# A minibinder on the surface of a rhodanese domain

The surface this binder covers, on a rhodanese domain-containing protein from Pseudomonadota, has a helix that mixes hydrophobic and charged side chains, a small loop rich in hydroxyls, and a cluster of arginines.

Target sequence: MTLELAERPTLALLEAARAKAAEAGLPYAGGLSPQDAWALVQAGDAVLVDVRTAEERKFVGLVPDSLHVAWATGTSLTRNPRFVRELEAKTGKDAVVLLLCRSGNRSALAAEAAAKAGFTQVFNVLEGFEGELDGAQRRGASNGWRFHGLPWIQD

Starting binder, 66 residues: MSKYEELKKLIKEVEPILTAEQADYLEWLLEMVQRGNEEAYELGKRMIEKIKREWEEKNGKNFEDQ

Structure prediction before any mutation:
Amino acid sequence: MTLELAERPTLALLEAARAKAAEAGLPYAGGLSPQDAWALVQAGDAVLVDVRTAEERKFVGLVPDSLHVAWATGTSLTRNPRFVRELEAKTGKDAVVLLLCRSGNRSALAAEAAAKAGFTQVFNVLEGFEGELDGAQRRGASNGWRFHGLPWIQD
Amino acid sequence: MSKYEELKKLIKEVEPILTAEQADYLEWLLEMVQRGNEEAYELGKRMIEKIKREWEEKNGKNFEDQ
Repeated sequence: MTLELAERPTLALLEAARAKAAEAGLPYAGGLSPQDAWALVQAGDAVLVDVRTAEERKFVGLVPDSLHVAWATGTSLTRNPRFVRELEAKTGKDAVVLLLCRSGNRSALAAEAAAKAGFTQVFNVLEGFEGELDGAQRRGASNGWRFHGLPWIQD
Repeated sequence: MSKYEELKKLIKEVEPILTAEQADYLEWLLEMVQRGNEEAYELGKRMIEKIKREWEEKNGKNFEDQ
């Protein structure tokens, strides 16, 4: 553990997130800032999965090379009943999986669902892609994947 | 009436039957329409029509008669 952490500092990020999650009683492995999530992905230590709708990715942008498993789908935006099965098919239950949504709320629900289904290393990306609403009801002015200058594309 | 104003009116008409998640998503679509996204306008209209139909099917009556 200690030697491995010194050689792979991104593992310390996961351990810190797990410790905070345990203290808070979270039903999934933990939360990670967008910057820590990106560091893990860059190191090859985690898989980033976007749980937003296809339309959100198209209209707003997306993280290059992220996987996509929508938490809610269909014209009337209903919960995807195949979410866990689709996630498992793309990542397996033992992978370090980081779930990303608009602001961190849907992905927390998705992380809980995955954990209940036996995912042992599912984390929520805090702040999300666009960020949380601030006190002026604006999004992206104070946090979020894009606010931190992390890689994304518009297409 | 602009597409933004039209969609805003339609959202208000169905507001009592929306889930919180649907309401948040429609507000996001309204933001996209405000920025000129025509596809978001059409998606919002189709979504509202589908929600009305699902409500009518569940309740056995016409939404417009409310």

On the target, the helix presents Glu55, Glu56, Lys58, Phe59 and Val60, the loop runs from Thr75 to Leu77, and the cluster comprises Arg102, Arg106 and Arg139. The binder lays its second and third helices across this surface. Every structure and binding outcome here comes from computation rather than experiment. Each variant edits the incumbent, the best binder so far, and is compared with it.

## The target helix and the neighbouring loop

The first edit, p.Leu43Ala, shortens a third-helix leucine that rests against target Glu55. What it does, basically, is sharply reduce predicted binding. The variant cannot be placed reliably on the target. Alanine probably leaves too little bulk to support either the interface or the binder's own packing.

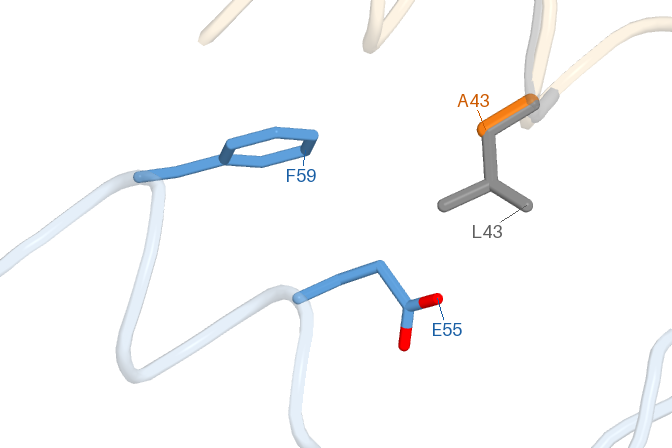
The p.Leu43Ala variant laid onto the incumbent's pose, with the old side chain gray, the new one orange, and target Glu55 and Phe59 blue. These views use one predicted model apiece and draw its polar contacts as dashes; the discussion ignores those that don't recur across predictions.

In p.Trp28Tyr + p.Met47Gln, the original tryptophan covers target Glu55, Glu56, Phe59, Val60 and Arg102, while the methionine lies on target Thr75 and Ser76. If this pair is introduced, binding is predicted to weaken greatly. No dependable complex emerges. Both replacements are more polar and may be costlier to bury, though their effects cannot be separated.

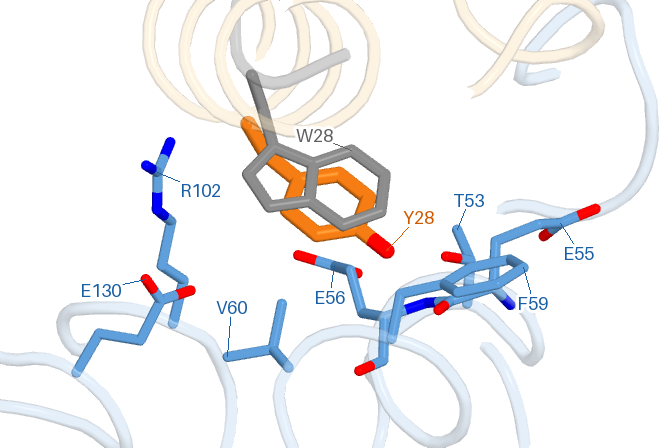
The p.Trp28Tyr edit beside target Glu55, Glu56, Phe59, Val60 and Arg102.

Next, p.Leu43Ile + p.Met47Asn changes the leucine on target Glu55 and the methionine on the target loop. Adding these edits should make binding much weaker, and the modelled placement is uncertain. Short, polar asparagine may be unable to cover the loop, but isoleucine could also contribute.

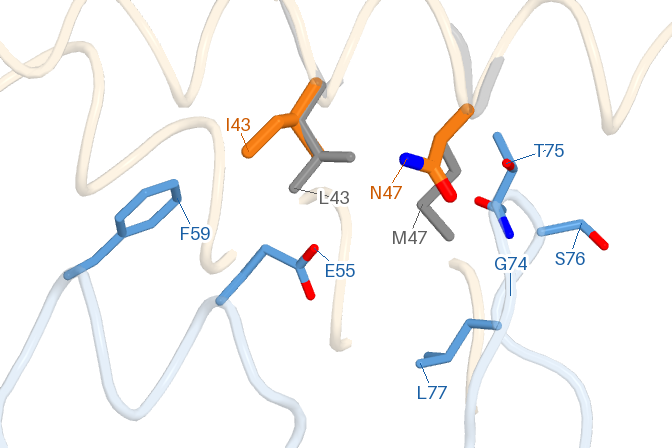
The p.Leu43Ile + p.Met47Asn variant laid onto the incumbent's pose, near target Glu55, Phe59, Thr75 and Ser76.

With p.Trp28Phe + p.Leu43Ile, the edits fall on the tryptophan spanning the target helix and the leucine touching target Glu55. What the pair does is boost predicted binding, and this becomes the incumbent. Binder Phe28 sits on target Glu56, Phe59 and Val60, and binder Ile43 meets Phe59. Binder Asp24 and Glu27 gain salt bridges to target Arg102, with Glu27 also reaching target Arg139. A smaller, wholly nonpolar ring may let the second helix settle nearer the arginines, though neither edit can take the credit alone.

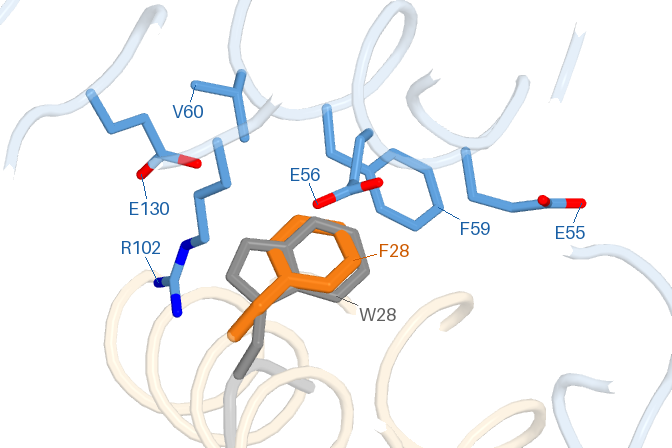
The p.Trp28Phe edit among target Glu56, Phe59, Val60 and Arg102.

## The rim around target Lys58 and Phe59

In p.Gln22Ser + p.Glu39Met, the original glutamine hydrogen-bonds to the backbone of target Ser76, and the glutamate pairs with target Lys58 while leaning on Phe59. If both edits are introduced, binding is expected to fall steeply. Binder Ser22 only grazes target Leu77, and binder Met39 finds no lasting partner. Binder Ala40 and Ile43 also leave target Phe59. The lost polar bonds may have held the helices in register.

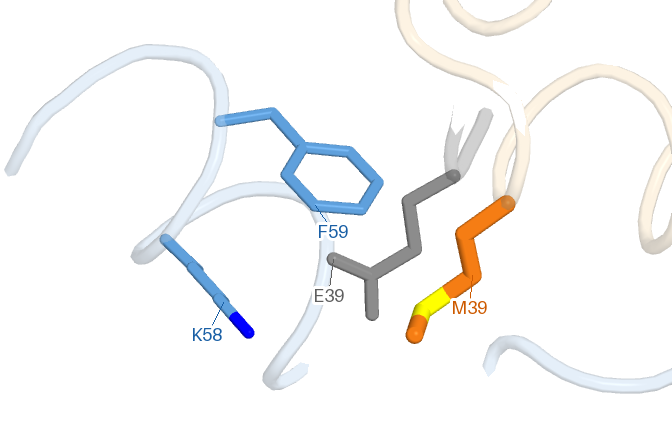
The p.Glu39Met edit near target Lys58 and Phe59.

The edit p.Asn37Phe replaces an asparagine that touches target Phe59 from the loop between the binder's contacting helices. Adding it should make binding far weaker, and no convincing docking is predicted. Asparagine readily adopts turn geometries, so phenylalanine may strain this loop or simply crowd the target ring.

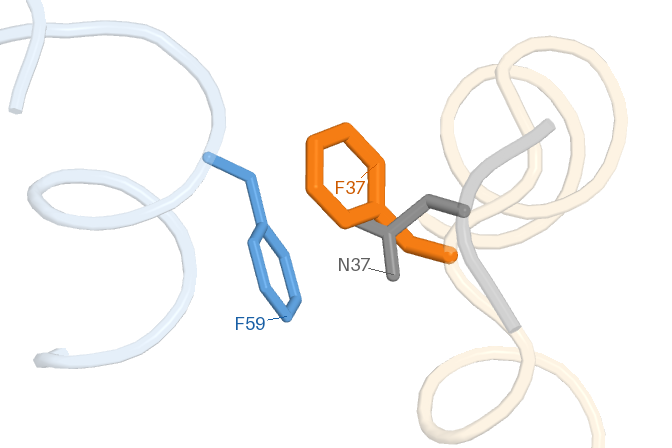
The p.Asn37Phe edit beside target Phe59.

## The arginine cluster and the binder's tail

The edit p.Asp24Glu lengthens a second-helix aspartate that forms salt bridges with target Arg102 and Arg139, plus a backbone hydrogen bond with Arg102. What it does, basically, is improve predicted binding, so it joins the incumbent. Binder Glu24 keeps the backbone bond and the Arg139 bridge, and lies against both arginines. It trades the Arg102 bridge for one with target Arg106 and hydrogen-bonds to target Ser103, while binder Glu21 picks up target Leu109. The extra methylene probably carries the same charge deeper into the cluster.

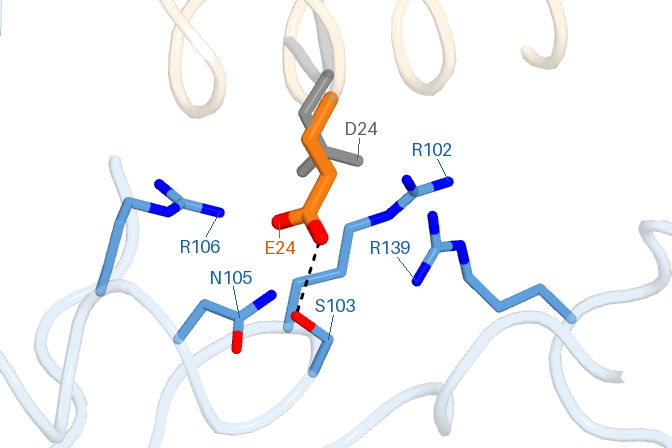
The p.Asp24Glu edit among target Arg102, Ser103, Arg106 and Arg139.

In the binder's tail, p.Glu64Tyr replaces a glutamate with no persistent target contact. If it is introduced, predicted binding stays about the same, and the incumbent is kept. The tyrosine finds no partner either, presumably being too remote. Binder Glu39 comes near the like-charged target Glu55 without evident cost.

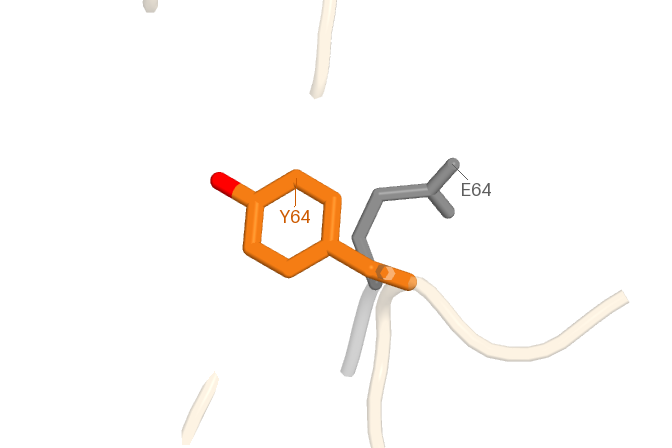
The p.Glu64Tyr edit, with no target residue close enough to draw.

## Across both contacting helices

The pair p.Glu39Pro + p.Met47Leu alters the glutamate on target Lys58 and Phe59 and the methionine on target Thr75 and Ser76. Adding it is expected to make binding weaker. Binder Pro39 holds no stable contact, Leu47 keeps only target Ser76, and binder Ala40 and Ile43 again leave target Phe59. Losing the salt bridge is a plausible cause, although leucine's shorter reach may matter too.

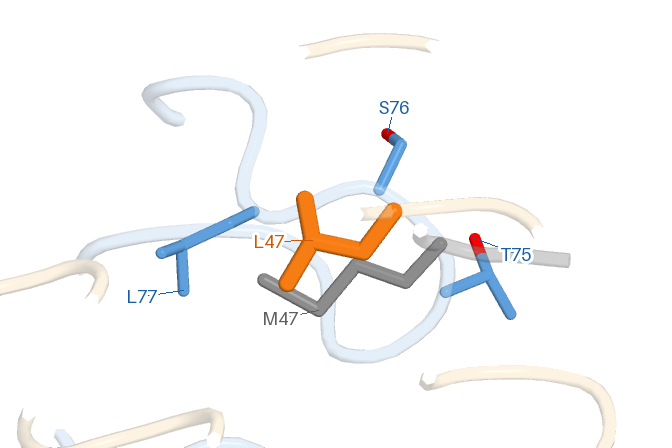
The p.Met47Leu edit beside target Thr75, Ser76 and Leu77.

In p.Tyr25Asn + p.Ala40Arg, the original tyrosine hydrogen-bonds to target Thr53 and nestles against Thr53, Glu56 and Leu77, while the alanine abuts target Phe59. What these edits do is cut predicted binding severely, leaving no trustworthy pose. Asparagine probably cannot span the tyrosine's site, and arginine may not fit where a methyl group sat. Either could suffice.

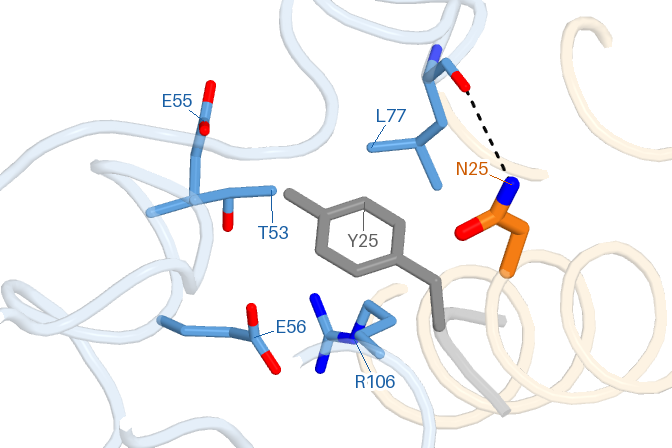
The p.Tyr25Asn edit near target Thr53, Glu56 and Leu77.

Then p.Glu24Lys + p.Arg46Pro changes the glutamate in the target's arginine cluster and a third-helix arginine that just brushes target Thr75. If these are introduced, binding is predicted to weaken greatly. The binder has no well-defined placement. Lysine would face like charges, and proline within a helix breaks backbone hydrogen bonding, so both are suspect.

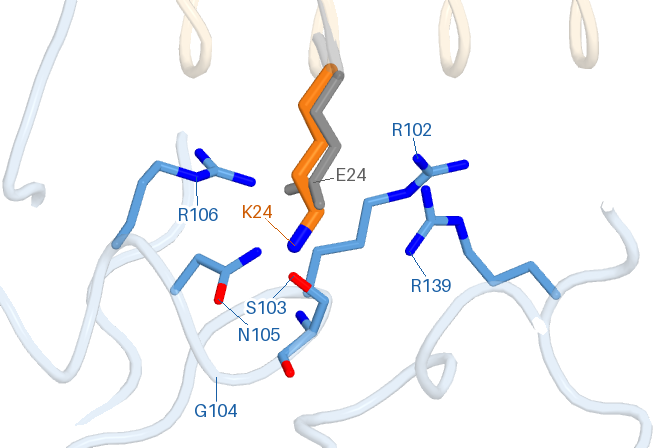
The p.Glu24Lys edit laid onto the incumbent's pose, near target Arg102, Arg106 and Arg139.

## Target Phe59 and the outer contacts

The single edit p.Glu39Phe removes the glutamate that bridges to target Lys58 and touches Phe59. Adding it should make modelled binding much weaker. The new ring makes no sustained contact, binder Ala40 loses target Phe59, and even binder Glu24 loses its bridge to target Arg106. Methionine, proline and phenylalanine all fail to engage here, which suggests that the charge pair anchors this edge.

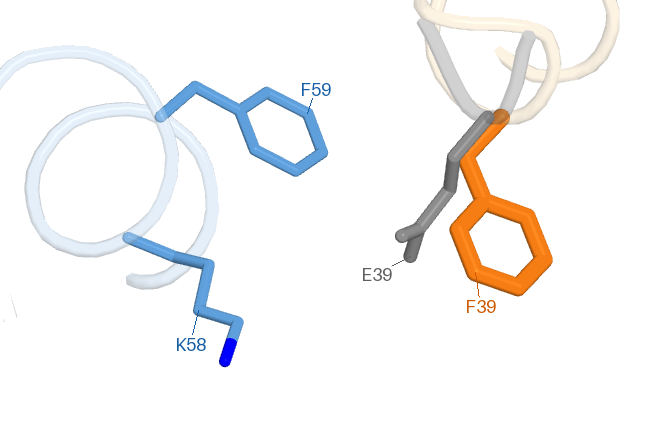
The p.Glu39Phe edit beside target Lys58 and Phe59.

Late in the second helix, p.Met32Gln replaces a methionine lying on target Phe59 and Val60. What it does, basically, is leave predicted binding as it was, and the incumbent stands. Binder Gln32 keeps Phe59 but gives up Val60, while binder Glu21 gains target Arg106. A polar side chain of similar length seems adequate here.

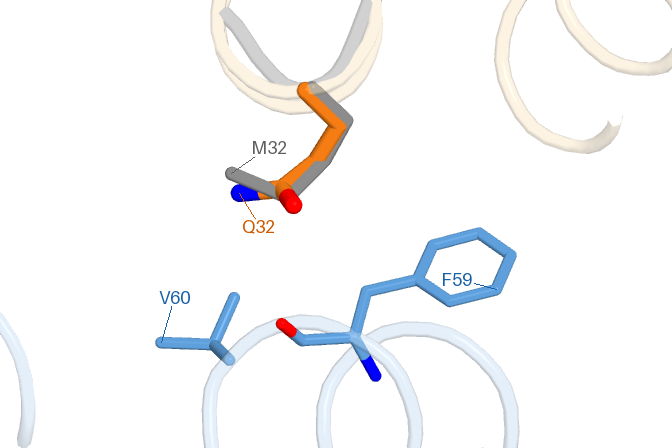
The p.Met32Gln edit beside target Phe59 and Val60.

In p.Glu21Tyr + p.Ala40Glu, the original glutamate touches target Leu109 and the alanine touches target Phe59. If the pair is introduced, binding is expected to drop sharply. No reliable arrangement is found. Forcing a larger, charged residue against the target ring is a likely problem, though the tyrosine cannot be excluded.

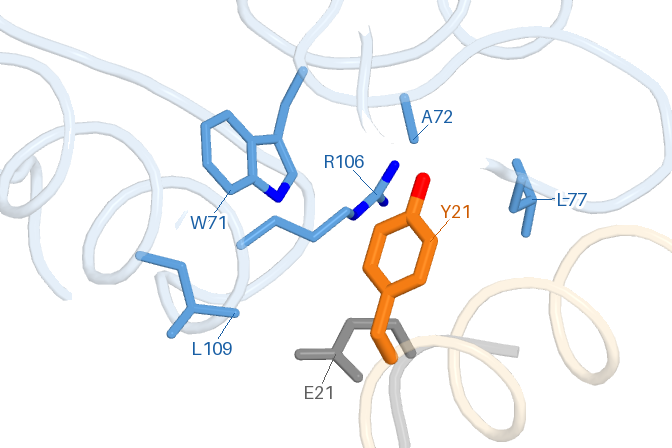
The p.Glu21Tyr edit near target Trp71, Arg106 and Leu109.

The edit p.Ala40Val enlarges that same alanine on target Phe59 without adding charge. It should make predicted binding weaker. Valine still touches the ring, but binder Phe28 loses it and, along with Ile43, gains target Glu55. Binder Met32 loses target Val60, and binder Glu24 loses its bridge to target Arg106. The branched side chain seems to act as a wedge, consistent with the poorer predictions for variants carrying arginine or glutamate here.

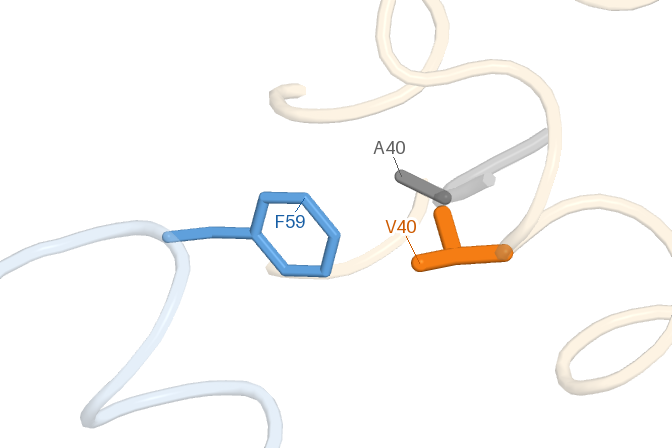
The p.Ala40Val edit against target Phe59.

The pair p.Glu24Met + p.Phe28Tyr changes the glutamate bridging target Arg106 and Arg139 and the ring on target Glu56, Phe59, Val60 and Arg102. What it does is greatly reduce predicted binding, with no credible complex to inspect. Methionine cannot form salt bridges, and the tyrosine hydroxyl may be awkward to bury. Both variants with binder Tyr28 fare badly, but neither isolates it.

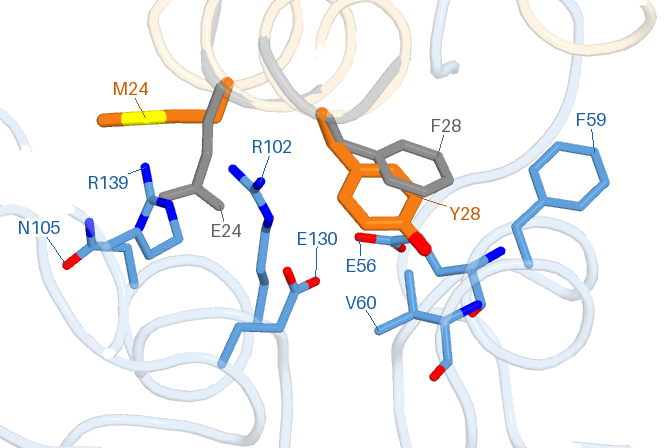
The p.Glu24Met + p.Phe28Tyr variant laid onto the incumbent's pose, near target Phe59, Val60, Arg102 and Arg139.

## The whole interface

The best design carries p.Asp24Glu + p.Trp28Phe + p.Leu43Ile. It is predicted to bind far better than the starting binder, and its interface is modelled with confidence.

Final sequence: MSKYEELKKLIKEVEPILTAEQAEYLEFLLEMVQRGNEEAYEIGKRMIEKIKREWEEKNGKNFEDQ

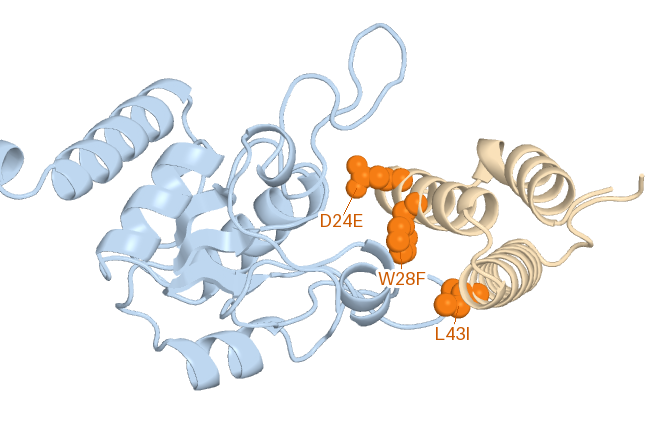
The final complex, with the target pale blue, the binder pale orange, and side chains that differ from the start as orange spheres.

The predictions favor a snug, largely nonpolar fit around target Phe59, built from binder Phe28 and Ile43, which arrive together, and a small Ala40. They also favor acids on either side: binder Glu24, Glu27 and Glu31 facing the target arginines, with glutamate preferred to aspartate at 24, and binder Glu39 facing target Lys58. Binder Gln22, Tyr25 and Met47 cover the target loop and look worth keeping, although each is changed only alongside another edit. Binder position 32 tolerates glutamine, and position 64 tyrosine.

In the binder, the predictions argue against extra bulk at 40, truncation to alanine at 43, phenylalanine at 37 and loss of the acid at 39. Paired edits add more tentative warnings against losing the acid at 24, placing tyrosine at 28 or polar residues at 47, and putting proline within the third helix.